The target was a PemK-like protein from Oscillospiraceae, with this sequence: MKIWEIWFAKFPFEEDPSIEKERPVIILNVDPLEVLSVKVTSHKIRNEDEYDIAIEHWQEAGLRKPSVARISKAMFLDNNKFEYKIGTLHDDDKVSIFTKYKEYIERNN

The binder was a nanobody of 121 residues, and it started as: QVQLQESGGGLVQAGGSLRLSCTYSGQTRRIVFLGWFRQAPGKERETVATIFTLDGSTQYADAVKGRFTISRDNAKDTVYLEMNSLKPEDTAVYYCASLRLVGAGKYEDNWGQGTQVTVSS

This is the structural model for those sequences.
């Protein structure tokens, strides 16, 4: 696993965090034991949450549908939660997503 | 939980310099953000300088830009605030704080006890 890769992984369910669902996630940091991951969703891009950000180059990144990075749902996941690599973010999406993540952290804390 | 301990505060003349240190310990994995904050008597606590642990990028309050520098030593679990060209307006209790990502979008902040900085004219 490397930073900026997209993997299929077990991630907490939004409605009930005690339940996990397999979904695409973006890797933002890799530690020997844990991986900082941002949730990816393929629902229509109409969210009023200013920290949802469209993955503009989703097809080149290996995603099958127009997809959104949900910055508000970042989490450290254990290495055993990751199943397989989908692809890697386009360079333009790397910049926009990381910038939004830092803004989210600073504003909401 | 993260424990933070500030040091390096004291009395200094205007135009002088100080270096604050903050050692953090405990559950220091998953810290995404570290910072220095200050509170002068009768005022609200304000952000001074912050460092994002993932890429080392920094932000500064306008009042301290060009005079203060935040830095981090990962090997020593220590964050620093180098303060130069100090002004009486910089007089405050300075706090070190950490932000740790503990769940899906869930963050926990931890604060030190503070160190007094007094700048005399």
């Amino acid at each position: 696993m490397k930073i900026w890769e997209i993997w299929f992984a077990k991630f907490p369910f939004e409605e009930d965090p005690s339940i996990e669902k397999e979904r695409p996630v973006i890797i933002l940091n890799v530690d020997p034991l844990e991986v900082l991951s941002v949730k990816v969703t393929s629902h229509k891009i109409r969210n009023e949450d200013e920290y949802d950000i469209a993955i503009e180059h989703w097809q080149e990144a290996g995603l099958r549908k127009p997809s959104v990075a949900r910055i508000s749902k970042a989490m450290f996941l254990d290495n055993n939660k990751f199943e397989y690599k989908i692809g890697t973010l386009h360079d333009d999406d790397k910049v926009s997503i990381f910038t939004k993540y830092k803004e989210y952290i600073e504003r909401n804390n | 939980q993260v424990q933070l301990q500030e040091s390096g505060g004291g009395l200094v003349q205007a135009g002088g310099s100080l270096r604050l240190s903050c050692t953090y310990s405990g559950q220091t994995r998953r810290i995404v953000f570290l910072g220095w904050f200050r509170q002068a008597p009768g005022k609200e606590r304000e952000t001074v300088a912050t460092i994002f642990t993932l890429d080392g990028s920094t932000q500064y309050a306008d009042a301290v830009k060009g005079r203060f520098t935040i830095s981090r030593d990962n090997a020593k679990d220590t964050v620093y605030l180098e303060m130069n060209s100090l002004k009486p307006e910089d007089t405050a209790v300075y706090y070190c704080a950490s932000l740790r990502l503990v769940g899906a979008g869930k963050y926990e902040d931890n604060w030190g006890q503070g160190t007094q900085v007094t700048v005399s004219s």

Residues were numbered sequentially along each chain, without an antibody numbering scheme. All structures and binding changes came from computed predictions of each variant's interface, and nothing was measured.

The site combined a target helix, running through Phe98 to Glu106, the tail beyond it, and neighbouring strands and loops carrying Glu34, Ala74, Met75 and Phe76. The nanobody's CDR2 lay along the helix, where its Asp55 formed a salt bridge with target Lys102. CDR1 and CDR3 each spanned helix and strands. This design served as the first parent sequence, the running best against which a mutant was judged.

The first mutant had leucine in place of Thr50 in CDR2 and tryptophan in place of Tyr107 in CDR3. The threonine had grazed target Glu106, while the tyrosine had hydrogen-bonded to target Tyr101 and rested against Tyr104 and Ile105. The mutant ranked worse. It gave no reliable pose, so contacts could not show which swap was responsible.

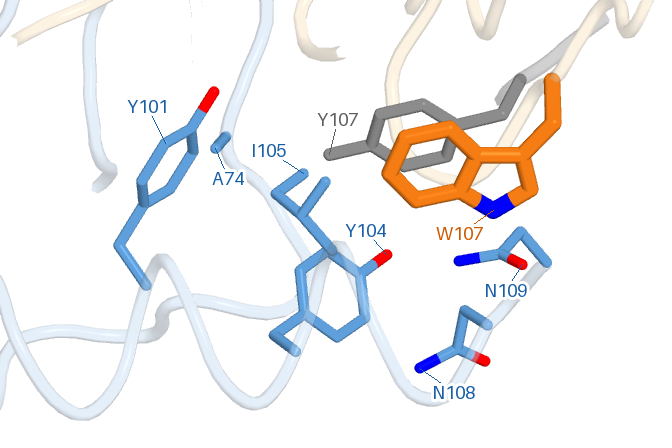
Tryptophan in place of binder Tyr107 near target Tyr101, Tyr104 and Ile105, with the old side chain gray, the new one orange and target residues blue. Dashes in these pictures mark polar contacts in a single prediction; the text follows the consensus of the predictions, so the two can differ.

The next mutant combined tryptophan in place of Tyr107 with leucine in place of Arg30, a CDR1 residue that had formed a salt bridge with target Glu34 and leaned on Phe76. It also underperformed in silico, with no dependable pose. The shared tryptophan became a suspect, perhaps too bulky beside the helix, though it was never tested alone.

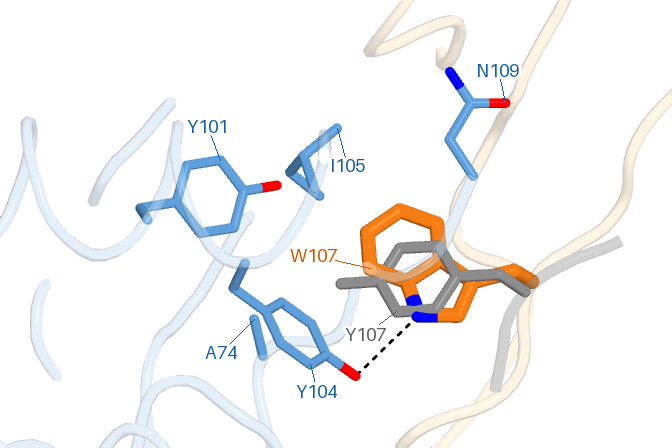
Tryptophan in place of binder Tyr107, with target Ala74, Tyr101, Tyr104, Ile105 and Asn109.

Then came arginine in place of Gly103, a CDR3 residue in faint contact with target Ala74 and Met75. This ranked worse than the parent sequence, and the complex could not be placed with confidence. Glycine allows backbone shapes that other residues resist, so the loop may have needed its flexibility or its small size.

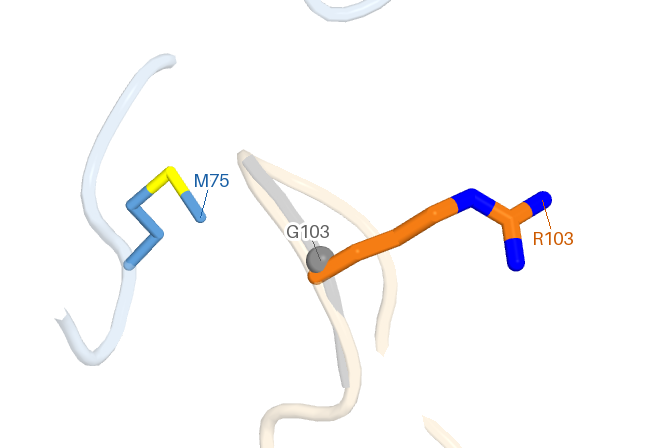
Arginine in place of binder Gly103, beside target Met75.

Another mutant put tryptophan in place of Phe52 in CDR2 and asparagine in place of Gly105 in CDR3. The phenylalanine had lain against target Phe98, Tyr101, Lys102 and Ile105, and the glycine had shared a backbone hydrogen bond with target Ala74. The ranking hardly moved, and the parent sequence stayed.

The tryptophan met target Lys102, Ile105 and Glu106. The asparagine kept the backbone bond and added hydrogen bonds to target Tyr104 and the Ser72 backbone, while binder Val32 lost target Ile105. Gains and losses may have cancelled.

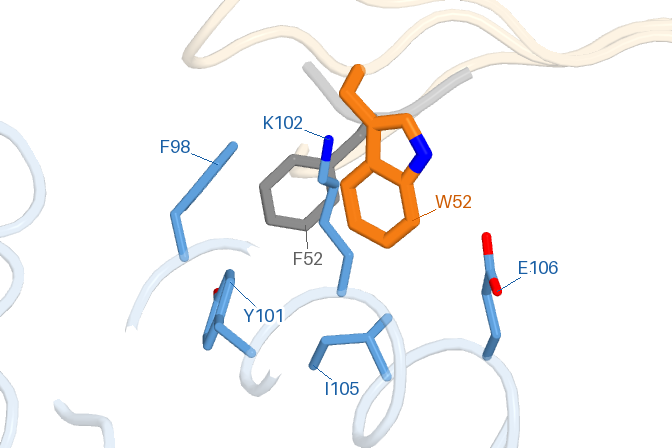
Tryptophan in place of binder Phe52, against target Phe98, Tyr101, Lys102, Ile105 and Glu106.

Within CDR2, leucine in place of the helix-facing Phe52 was paired with isoleucine in place of Leu54, which had touched target Asn29, Leu36 and Phe98. This mutant ranked better and became the parent sequence.

Binder Leu52 settled against target Lys102 and Glu106, and Ile54 against target Leu28, Phe98 and Tyr101. The binder's Val32, Phe33 and Gln59 picked up target Phe76, Asn109 and Glu106, respectively, although its Ser57 lost a hydrogen bond to target Lys102. A smaller residue at 52 and a differently branched one at 54 may have let the loops seat more closely, but the credit belonged to the pair.

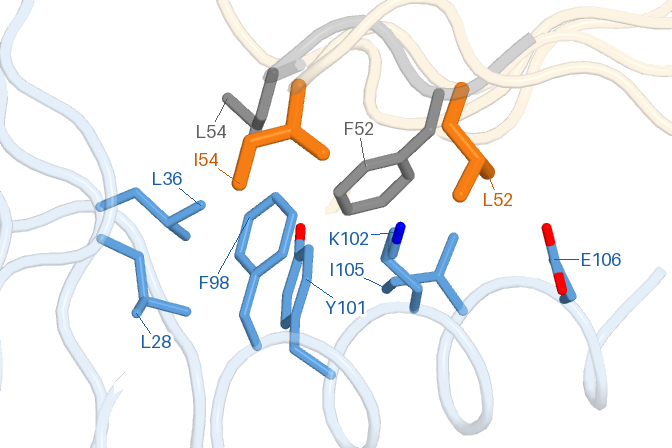
Isoleucine in place of binder Leu54 and leucine in place of Phe52, near target Leu28, Phe98, Tyr101, Lys102 and Glu106.

In CDR1, lysine went in place of Arg29 and isoleucine in place of Val32. The arginine had by now only skimmed target Asp31, Glu34 and Phe76, whereas the valine sat against target Phe76 and Ile105. The mutant ranked far worse, and no trustworthy pose emerged. Both swaps were chemically conservative. An extra carbon at 32 might have crowded a snug space, but the lysine could not be ruled out.

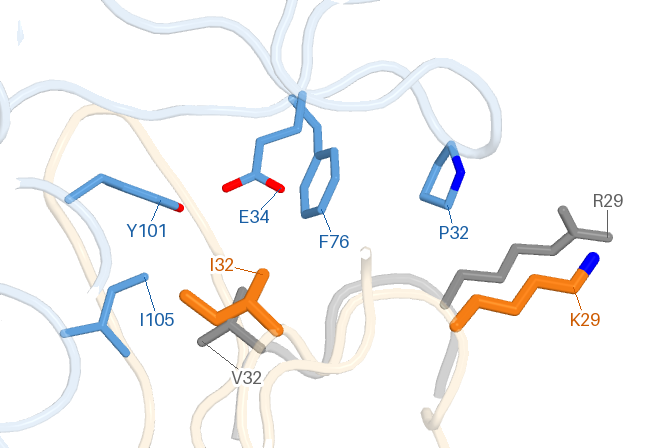
Isoleucine in place of binder Val32 and lysine in place of Arg29, near target Glu34, Phe76 and Ile105.

Next was phenylalanine in place of Leu101, the CDR3 residue covering target Ala74, Met75 and Phe76. It underperformed in silico by a wide margin and left the binding arrangement uncertain. Since both side chains are hydrophobic, shape was the likely issue, with a rigid ring failing to fit where a branched chain had.

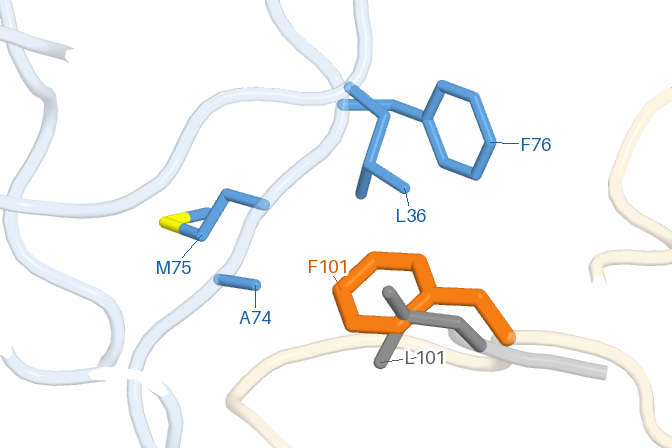
Phenylalanine in place of binder Leu101, with target Leu36, Ala74, Met75 and Phe76.

Back in CDR2, a mutant carried tyrosine in place of Leu52, which had touched target Lys102 and Glu106, and leucine in place of Ile54, which had touched target Leu28, Phe98 and Tyr101. It ranked worse.

The tyrosine lay on target Lys102 and Ile105 and hydrogen-bonded to Glu106, while the leucine met target Asn29 and Phe98. Binder Val32 let go of target Phe76, and Gln59 of target Glu106. Returning to an aromatic residue plus leucine seemed to undo part of the closer seating.

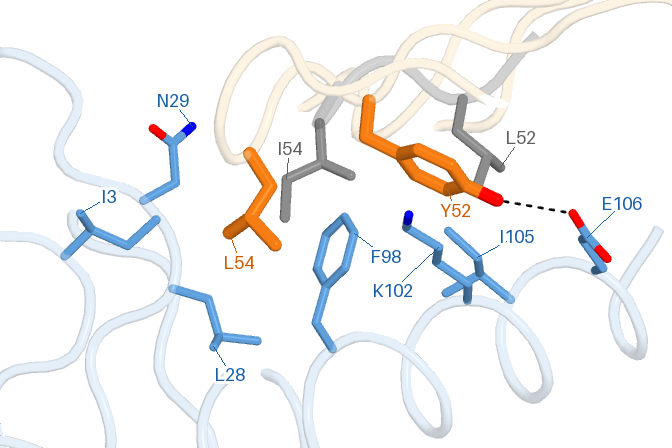
Leucine in place of binder Ile54 and tyrosine in place of Leu52, near target Leu28, Asn29, Phe98, Lys102 and Glu106.

Proline in place of Leu52 then came with arginine in place of Gly103. The leucine had rested on the target helix, and the glycine had lain at the fringe of the interface. The result ranked far worse, without a credible pose. The arginine had already hurt on its own, and proline may have added strain by restricting the CDR2 backbone.

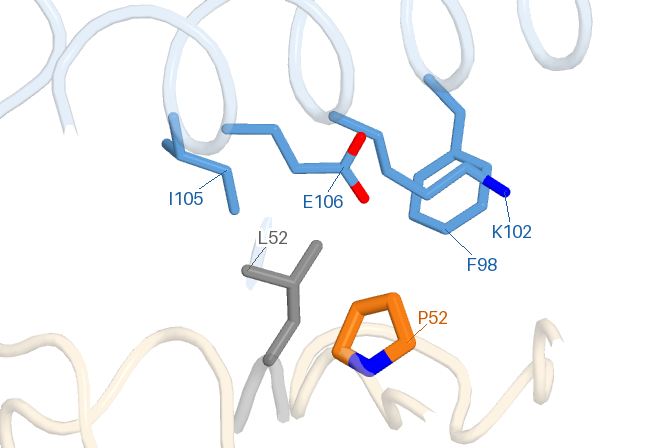
Proline in place of binder Leu52, facing target Phe98, Lys102, Ile105 and Glu106.

The same positions next received tyrosine in place of Leu52, beside target Lys102 and Glu106, and lysine in place of Gly103, near target Ala74 and Met75. This mutant also underperformed heavily in silico. Its contacts were too uncertain to interpret, but the result fitted the idea that long, positive side chains suited position 103 poorly. The tyrosine may have contributed too.

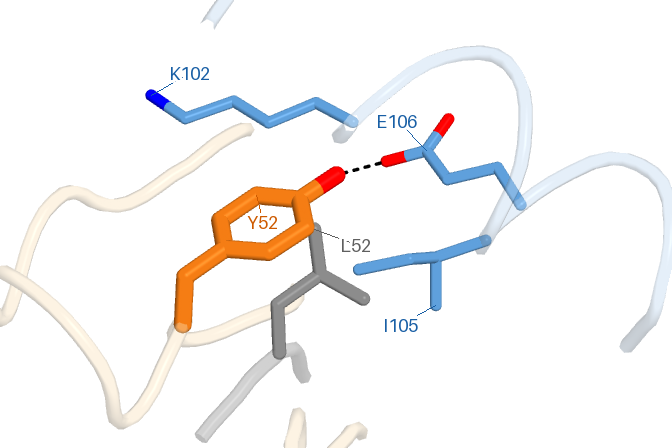
Tyrosine in place of binder Leu52, with target Lys102, Ile105 and Glu106.

A single swap followed, lysine in place of Tyr107, whose ring lay against target Tyr104 and Ile105. It ranked far better and was carried forward as the parent sequence.

The lysine kept only the contact with target Tyr104, but the rest of CDR3 rearranged. Binder Leu101 gained target Ile105, binder Ala104 reached target Glu14, and both left target Met75. Binder Lys106 hydrogen-bonded to the backbone of target Glu14. A slender, flexible side chain probably let the loop settle in a way that tyrosine or tryptophan did not, so the benefit may have arisen largely at other positions.

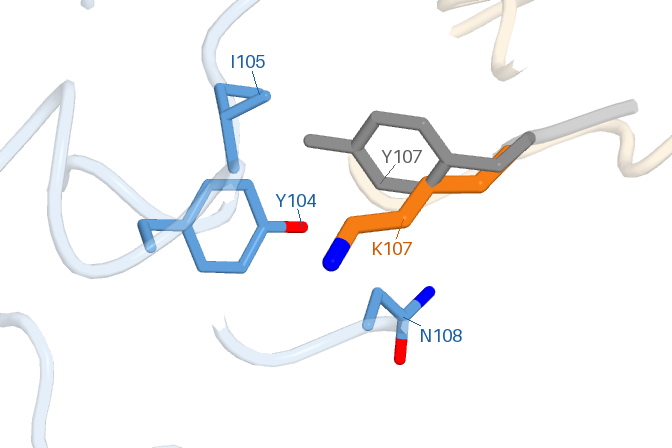
Lysine in place of binder Tyr107, near target Tyr104, Ile105 and Asn108.

The following mutant had asparagine in place of Ser57, a CDR2 residue just brushing target Lys102, and glycine in place of Lys107, which leaned on target Tyr104. It ranked far worse and yielded no convincing pose. Glycine would have removed the side chain that lay against the target's ring and could have loosened the loop, although the asparagine's share was unknown.

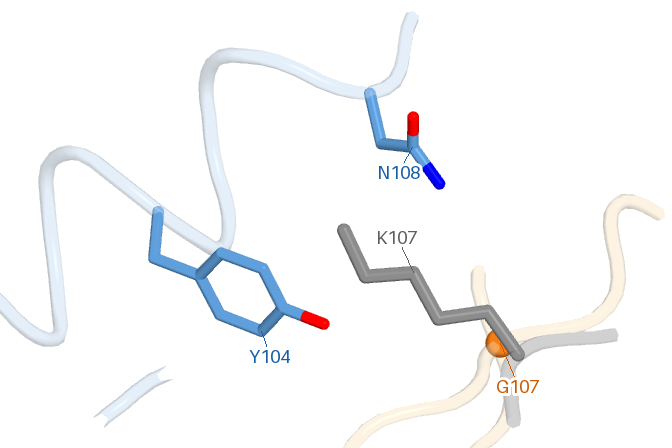
Glycine in place of binder Lys107, overlaid on the parent sequence's pose, near target Tyr104 and Asn108.

Arginine in place of Phe33 in CDR1 was then combined with proline in place of Ala104 in CDR3. The phenylalanine had covered target Ile105, Glu106 and Asn109, and the alanine had touched target Phe11 and Glu14. This mutant outperformed the parent sequence in silico and replaced it.

The arginine lay along target Ile105 and Glu106, hydrogen-bonding to their backbone and to Asn108. That chemistry suits the end of a helix, where carbonyl oxygens lack their usual partners. The proline nestled among target Phe11, Pro12, Glu14 and Met75 and may have stiffened the loop, though binder Lys106 lost its bond to target Glu14. Either swap, or both, could have supplied the gain.

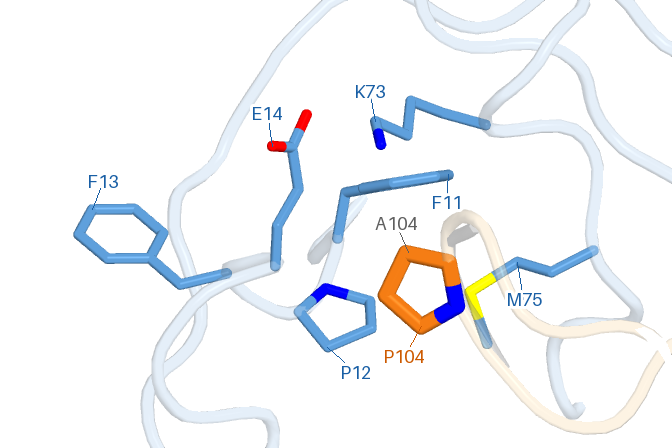
Proline in place of binder Ala104, among target Phe11, Pro12, Glu14 and Met75.

Lysine was next tried in place of Ser57, which still made only glancing contact with target Lys102. The mutant ranked about level and was not kept. The new side chain lay against that target lysine, and any benefit from the contact may have been offset by the like charges.

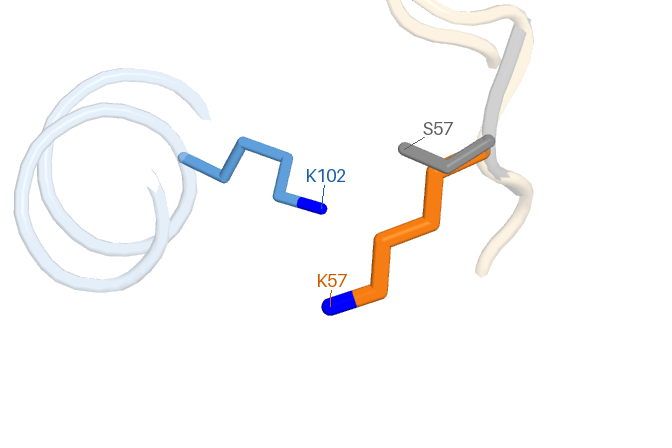
Lysine in place of binder Ser57, beside target Lys102.

Another mutant placed phenylalanine in place of that same Ser57 and tryptophan in place of Arg30, which had rested on target Glu34 and Phe76 and formed a salt bridge with the glutamate. In silico it roughly matched the parent sequence, which stayed. The tryptophan touched target Phe76, and the phenylalanine touched target Lys102. Either the lost salt bridge was dispensable or the new rings made up for it.

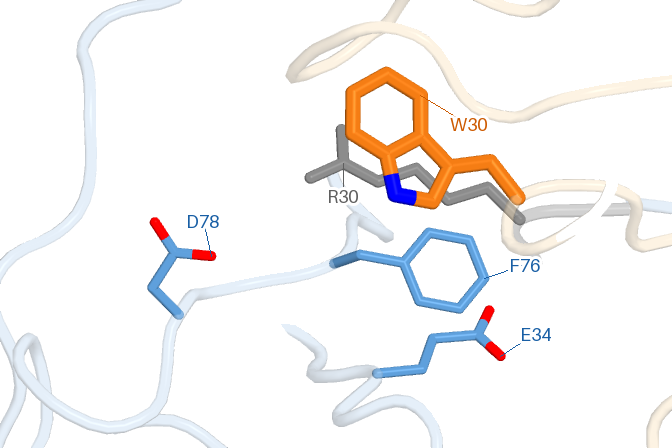
Tryptophan in place of binder Arg30, near target Glu34, Phe76 and Asp78.

Toward the end of CDR3, glutamate went in place of Asp109, which had hydrogen-bonded to target Asn109. The ranking was essentially unchanged, and the swap was not carried forward. The glutamate found no lasting partner on the target, suggesting that this peripheral bond contributed little.

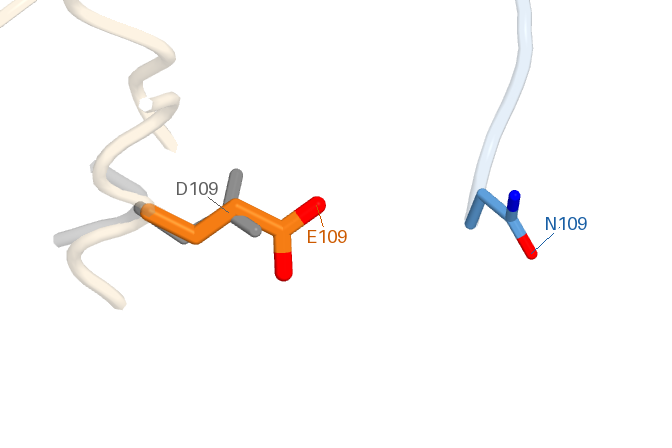
Glutamate in place of binder Asp109, beside target Asn109.

Tyrosine was then put in place of both Arg29 and Leu52. The arginine had hovered at target Leu33 and Glu34, and the leucine now lay against target Lys102, Ile105 and Glu106. This mutant ranked far worse.

Binder Tyr29 scarcely reached target Glu34, while Tyr52 kept the leucine's contacts and hydrogen-bonded to target Glu106. Binder Ser57 gained a hydrogen bond to target Lys102, and Leu99 met target Ile105, although Arg30 no longer lay against target Glu34. Binder Arg33 exchanged its bonds to the helix backbone for a salt bridge with target Glu106. Losing that hold on the helix end may have outweighed the additions, but neither swap could be blamed alone.

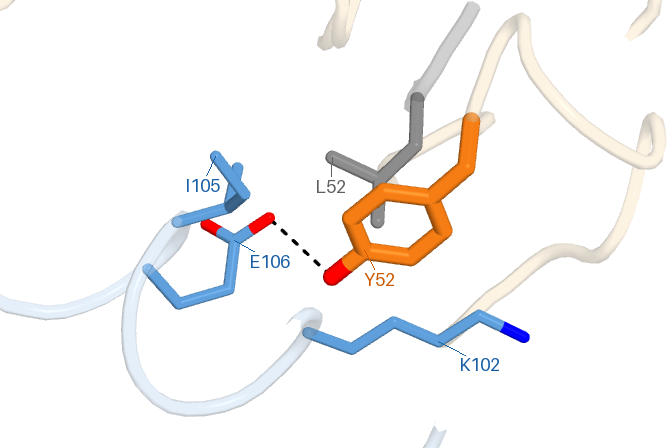
Tyrosine in place of binder Leu52, against target Lys102, Ile105 and Glu106.

The best design overall carried arginine in place of Phe33, leucine in place of Phe52, isoleucine in place of Leu54, proline in place of Ala104 and lysine in place of Tyr107. It ranked far better than the start, with a confidently predicted interface, and its sequence was: QVQLQESGGGLVQAGGSLRLSCTYSGQTRRIVRLGWFRQAPGKERETVATILTIDGSTQYADAVKGRFTISRDNAKDTVYLEMNSLKPEDTAVYYCASLRLVGPGKKEDNWGQGTQVTVSS

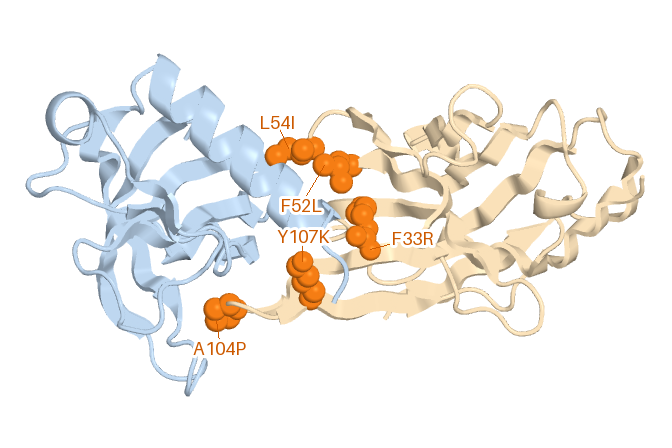
The whole final complex, with the target pale blue, the binder pale orange and side chains that differ from the start as orange spheres.

For this target, the predictions favored modest aliphatic side chains at the heart of the interface: binder Leu52 on the helix, Ile54 against target Leu28, Phe98 and Tyr101, and binder Val32 and Leu101 bridging target Phe76 and Ile105. Around them, the preferred design had Arg33 donating hydrogen bonds to the helix end, Asp55 pairing with target Lys102, and a compact Pro104 beside target Phe11 and Met75. The clearest single gain came from a flexible lysine at binder position 107, which in the final model also hydrogen-bonded to the backbone of target Tyr104 and Arg107.

The predictions disfavored phenylalanine at binder position 101, long positive side chains replacing Gly103, and aromatic rings at 107. Tyrosine or proline at 52, isoleucine at 32 and glycine at 107 also looked risky, though each was seen only alongside another swap. Binder positions 30, 57 and 109 tolerated some changes without improving. Overall, predicted binding appeared to depend more on how well the loops fitted the site than on adding bulk or another hydrogen bond.